User: What are the target and the starting design, and how do they sit together?

Advisor: The target is a Calx-beta domain-containing protein from Lutibacter, possibly just one domain of it.

Target sequence: MRKYLLLFVILATFNSCNDSDCDLYSTGPPITYVELVDSDTGENIFTSGEYQYTDIEVVNAEGETVTSDFIYENDYNIIRFIPYTYSSSNVIFIKVEDNINEDDINVKITFDIKKVETECYTNYYIENLEVENYLSETDANTGLLTIKV

The starting design is a 71-residue minibinder: NEMSQQEKEDLILIKIIFKELEELAEEAEGMPVGSPERKATLEEIQVLLLLHLKLRERQARFAAERQQQQQ

The predicted pose of the binder on its target:
Amino acid sequence: MRKYLLLFVILATFNSCNDSDCDLYSTGPPITYVELVDSDTGENIFTSGEYQYTDIEVVNAEGETVTSDFIYENDYNIIRFIPYTYSSSNVIFIKVEDNINEDDINVKITFDIKKVETECYTNYYIENLEVENYLSETDANTGLLTIKV
Amino acid sequence: NEMSQQEKEDLILIKIIFKELEELAEEAEGMPVGSPERKATLEEIQVLLLLHLKLRERQARFAAERQQQQQ
């Protein structure tokens, strides 16, 4: 049986008999936000024109595309990705091709995924996140991962 | 204000879509890397993840609006 969004949506609406006790706000894989900044200046690498968001590729260790997009509103210029849930250990590469100076960026991020099951739903959390080839820090309030490249 | 019908439907869809995502991810792990079946499954996962994200963002906005109105 093919799994189409339209059929899935229709079936879901007909089967809604759930009560309101369960909190669904936190179900699903975590969303990870990443800012890439120049290690010398601290400036976001996408502001100067050398790197463009259309040259970003996010892949796993097998070279398969990882779901991602780019947030350019208000000049935030940050990368958002949603890791898969089919393994407890993950490796992600954020690649940015430099078409001007051939200073290509390849950021390797490793992390574990912890599954927590509740009565109402299953939640997934990122643990032990490391950026292997660049200095990085995570904002304690927002969770934004800043990587100095 | 109480949750709208749209909010209630979105919460149910979020749960159901994520359950389907878990099943697809398990299926993809059983497929050979590079196979056309795995590629098709990963494309389905990508579509559902983006839909799931949009629903989570919409739900977060509704929840924030309700909290402000209760003050």

Every structure and every shift in binding here comes from computation, with no measurement to confirm it.

The binder lays two helices against the target. On helix 1, L11 meets target L24, F18 rests on target G28, P29 and Y124, E22 hydrogen-bonds to target Y124, and A25 and E29 lie against target Y86. On helix 2, Q46, L49 and L50 gather around target T67, and L53 touches target R80 and I82. Binder H52 and R56 hydrogen-bond to the target's backbone, while R38 and E57 form salt bridges with target E64 and R80, respectively.

User: The first round is A25L/R38K, with a change on each helix. What happens?

Advisor: The pair is predicted to be harmful. Binder A25 starts against target Y86 and R38 pairs with target E64, but the variant has no reliable placement on the target. Leucine adds bulk, and lysine keeps the charge with less reach and fewer ways to hydrogen-bond. Either could matter, and both changes are dropped.

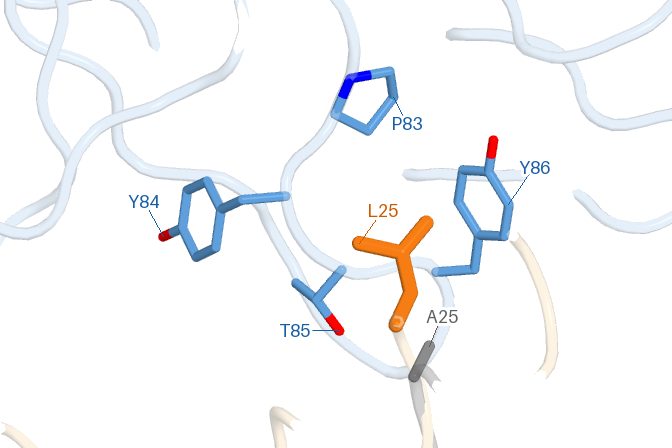
A25L is shown near target Y84, T85 and Y86, with the old side chain gray, the new one orange and target residues blue. Here and below, any dashes link polar atoms that lie close in one sampled model; some don't hold up in repeat predictions, and the text doesn't count them.

User: What about F18M, on helix 1?

Advisor: It is predicted to be harmless, with no gain. Methionine covers target G28, P29 and Y124 just as phenylalanine does, suggesting that this patch accepts a sizeable nonpolar side chain with or without a ring. F18 stays.

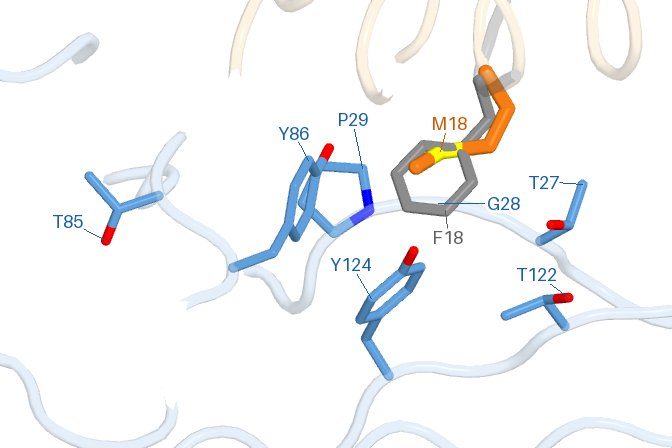
F18M is shown with target G28, P29 and Y124.

User: And L24A, further along the binder's first helix?

Advisor: It ranks about the same. The leucine has no lasting contact with the target, and alanine only grazes target R2, so there seems to be little to lose here. The change is not kept.

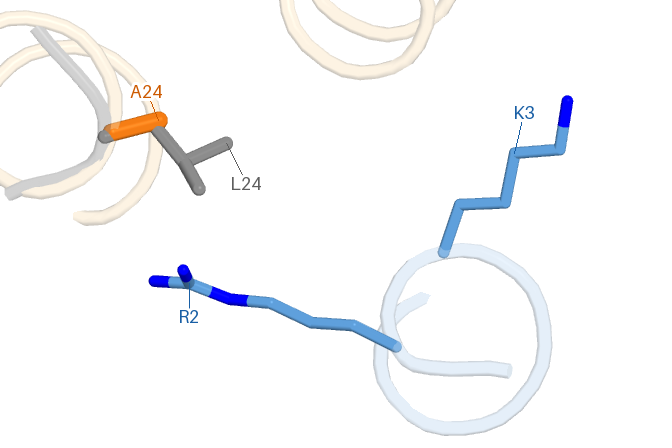
Binder L24A is shown near target R2 and K3.

User: How does V47I on helix 2 fare?

Advisor: Computed binding is essentially unchanged. Neither valine nor the slightly larger isoleucine engages the target consistently, and V47 remains.

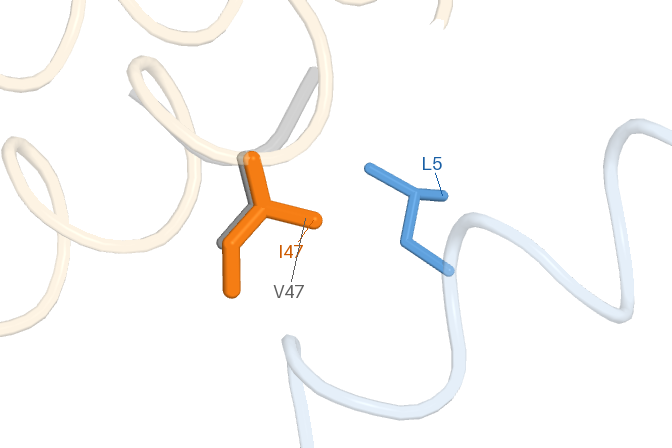
V47I is shown near target L5.

User: What does L53D do on the same helix?

Advisor: It makes a poorer predicted binder. The leucine lies against target R80 and I82, whereas the aspartate variant finds no dependable pose. A negative charge might seem to suit the nearby arginine, but losing a nonpolar surface beside I82 probably costs more. L53 stays.

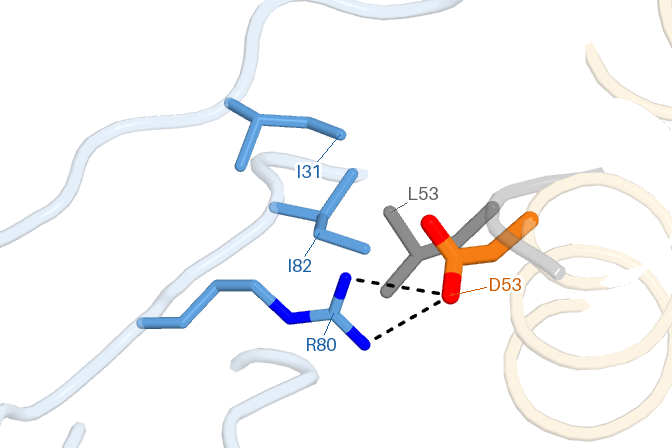
L53D is shown with target I31, R80 and I82.

User: Back on helix 1, how does E22Y compare?

Advisor: It underperforms in silico. The glutamate both touches target Y124 and hydrogen-bonds to it. Tyrosine leans on target Y86 and Y124, but the bond disappears and the binder shifts. Aromatic contact apparently does not make up for that polar link, so E22 is retained.

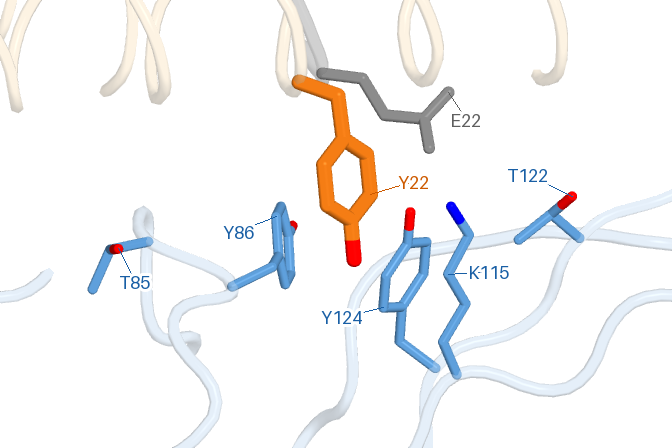
E22Y is shown with target T85, Y86 and Y124.

User: What comes of E20R/A25F, both on helix 1?

Advisor: The pair ranks level with the starting design, and neither change is kept. Binder position 20 has no stable target contact either way. Phenylalanine at 25 reaches target Y84 as well as Y86, and the pose moves. Since a large residue can fit here, bulk alone is an unconvincing explanation for the A25L/R38K result.

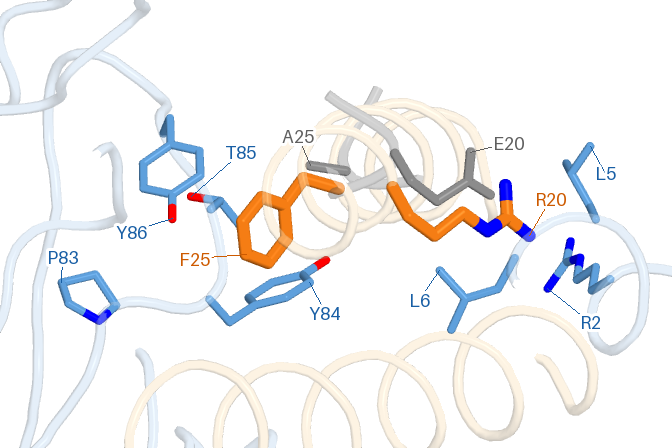
A25F and E20R are shown with target residues including R2, L5, Y84 and Y86.

User: What is the outcome of Q46H, on helix 2?

Advisor: Computed binding goes up. Glutamine simply rests against target T67, while histidine keeps that contact and adds a hydrogen bond. Its rigid ring may hold a polar nitrogen in a good position for the threonine. Elsewhere, binder K15 gains a hydrogen bond to the backbone of target C22. Q46H is carried forward in the best design so far.

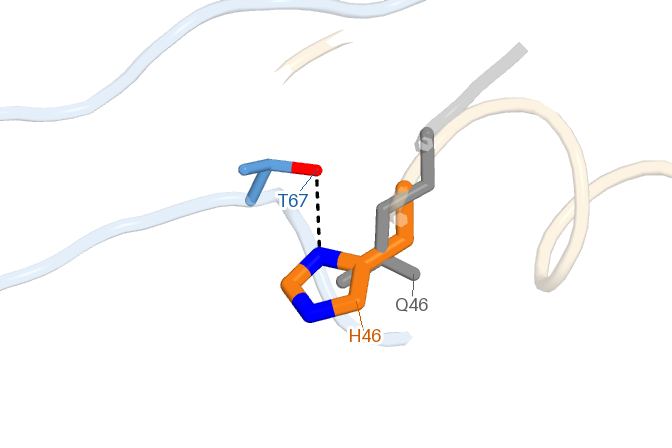
Q46H is shown with target T67.

User: On that background, what does H52S do?

Advisor: It is predicted to be neutral. In this design binder H52 sits against target P29, and serine gives up that contact. Binder R56 picks up target P29, I31 and a hydrogen bond to the T27 backbone, while binder K15 leaves target T27 and F18 leaves target T27 and Y86. The gains and losses may cancel, and the change is set aside.

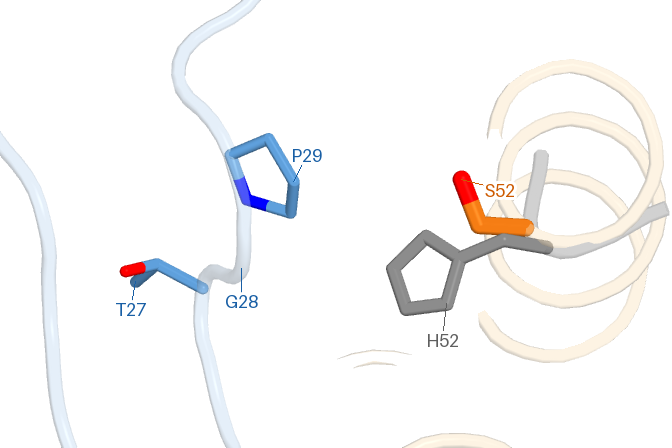
H52S is shown with target T27, G28 and P29.

User: How about I45W/L53W, two tryptophans on helix 2?

Advisor: That variant ranks far worse and is discarded. Binder I45 lies against target Y84 and L53 against target I82, but with both replaced no convincing complex emerges. The large rings may crowd a closely fitted surface, although the effect cannot be assigned to either one.

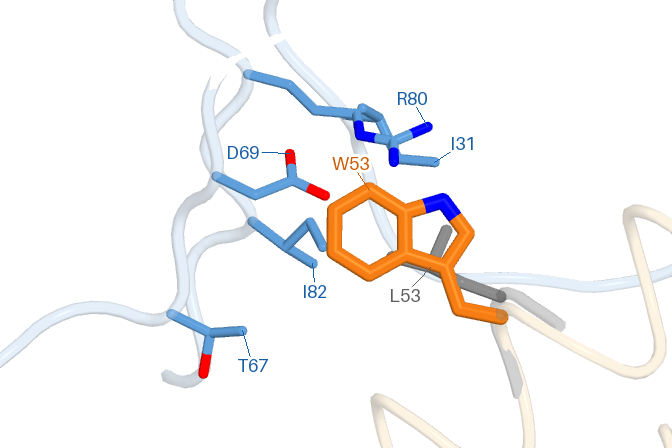
L53W, laid onto the earlier design's pose, is shown with target I31, R80 and I82.

User: And L49A/H52N, also on helix 2?

Advisor: Together they outperform the best design so far in silico. Alanine at 49 keeps the leucine's contacts with target T67 and I82 but lets go of P29. Position 52 also leaves target P29, and its asparagine hydrogen-bonds to the backbone of target T27.

Binder I14 now meets target S26, and H46 touches target T65 and bonds to its backbone, while K15 loses target T27. Smaller side chains may let the helix settle more comfortably, but the credit belongs to the pair. Both changes are carried forward.

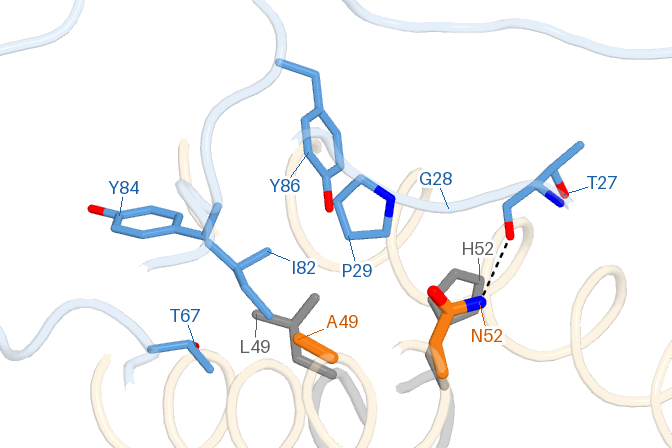
L49A and H52N are shown with target T27, P29, T67 and I82.

User: What happens with E57D, further down that helix?

Advisor: It is predicted to be helpful, and joins the best design so far. Both acids form a salt bridge with target R80. Binder R56 gains contact with target I31, while E22 slips off target Y86, R38 stops nestling against target E64, and H46 loses its bond to the target T65 backbone. The shorter acid may hold R80 in a better geometry, but the contacts alone do not explain the gain.

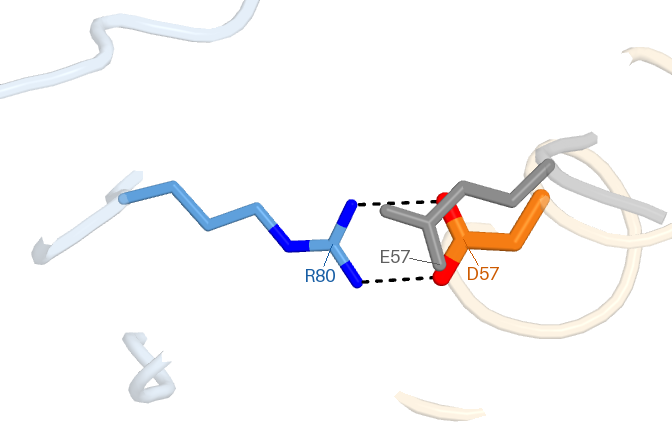
E57D is shown with target R80.

User: Does L13M on helix 1 make a difference?

Advisor: Computed binding holds steady. Leucine has no persistent partner, while methionine touches target I10. Binder I16 also meets target V9, and binder E44 forms a salt bridge with target R2. These additions near the target's N-terminus bring no evident benefit, so L13 stays.

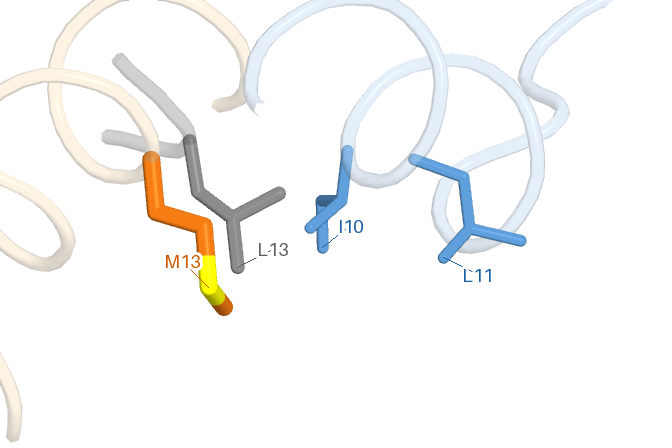
L13M is shown with target I10 and L11.

User: What about I12P/D57E, one on each helix?

Advisor: It is a far poorer predicted binder, and is dropped. Binder I12 has no regular target contact and D57 pairs with target R80, but the variant cannot be placed with confidence. D57E alone simply restores the design from before E57D, which does dock, so the loss of the pose points to I12P. Proline lacks a backbone hydrogen-bond donor and probably disrupts helix 1.

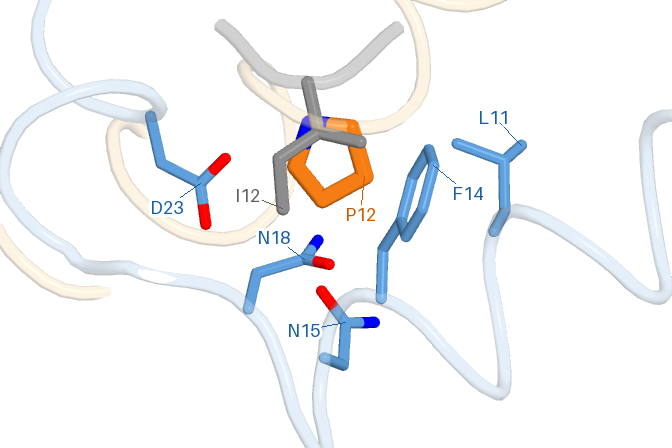
I12P, laid onto the earlier design's pose, is shown with target L11, F14, N15 and D23.

User: How does E2K do, in the binder's opening loop?

Advisor: It ranks much the same. Neither residue holds on to the target, which probably explains why reversing the charge matters so little. E2 is left in place.

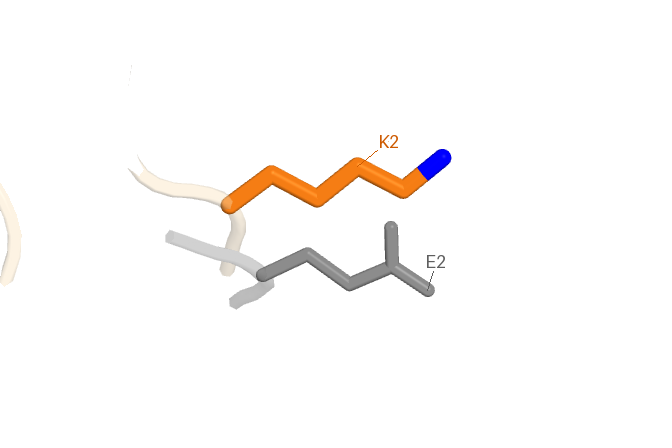
E2K is shown with no target residue close enough to be drawn.

User: And K15D, on helix 1?

Advisor: The change is predicted to be harmless, though no improvement. Lysine hydrogen-bonds to the backbone of target C22, whereas aspartate merely brushes target S26. That bond therefore seems dispensable, which makes it a doubtful explanation for the Q46H gain. K15 stays.

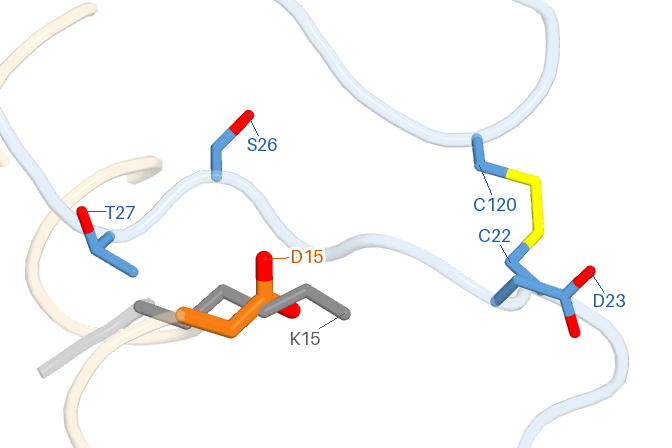
K15D is shown with target C22, D23, S26 and T27.

User: What does E20K do on that helix?

Advisor: It leaves computed binding about where it is. As with the earlier arginine, lysine at binder position 20 finds no lasting partner on the target. The design keeps E20.

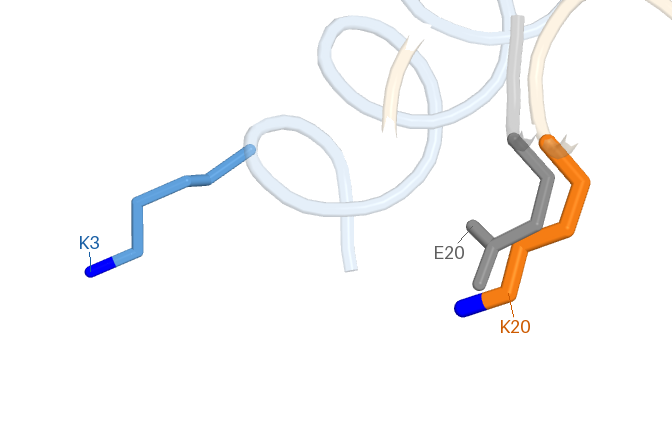
E20K is shown near target K3.

User: How does I16A on helix 1 turn out?

Advisor: It performs about equally in silico. Neither isoleucine nor alanine makes sustained contact with the target, so trimming this side chain seems to cost little. It is not carried forward.

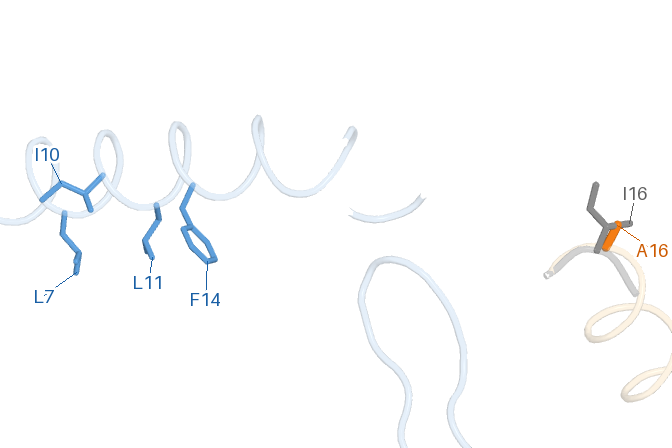
I16A is shown near target L7, I10, L11 and F14.

User: Which design is best overall?

Advisor: The one carrying Q46H/L49A/H52N/E57D. It ranks far better than the start, and its interface is predicted with confidence.

Final sequence: NEMSQQEKEDLILIKIIFKELEELAEEAEGMPVGSPERKATLEEIHVLALLNLKLRDRQARFAAERQQQQQ

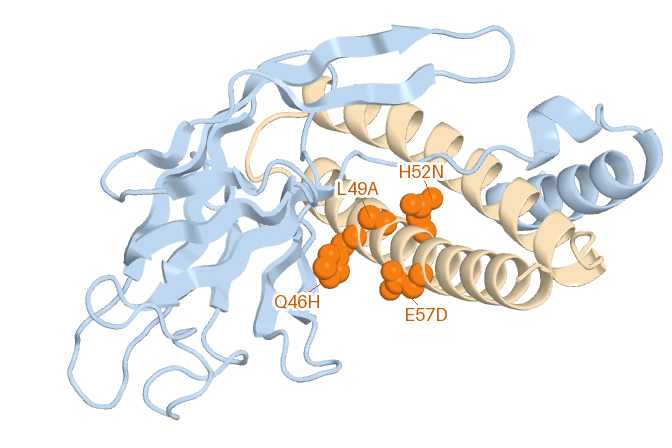
The final complex is shown with the target pale blue, the binder pale orange and the side chains that differ from the start as orange spheres.

User: So what does this target want from a binder?

Advisor: The predictions favor two intact helices, with the gains coming from helix 2. They favor histidine at binder position 46 to hydrogen-bond with target T67, leucine at 53 beside target I31 and I82, and aspartate over glutamate at 57 to pair with target R80. Alanine at 49 and asparagine at 52 are favored as a pair, although the asparagine's backbone bond does not persist in the final model.

On helix 1, they favor a sizeable nonpolar residue at 18 over target G28, P29 and Y124, and glutamate at 22 to bond with Y124. Binder L11, E29, L42, L50 and R56 also support the modelled interface, but no round varies them. R38 keeps its salt bridge with target E64 and is never changed alone.

The predictions argue against aspartate at binder position 53, tyrosine at 22, proline at 12, and the pairs A25L/R38K and I45W/L53W. The changes tried at binder positions 2, 13, 15, 16, 20, 24 and 47 make little computed difference, so the favored approach is a close, well-bonded fit along the target's T27 to I31 stretch and at its T67, R80 and Y124.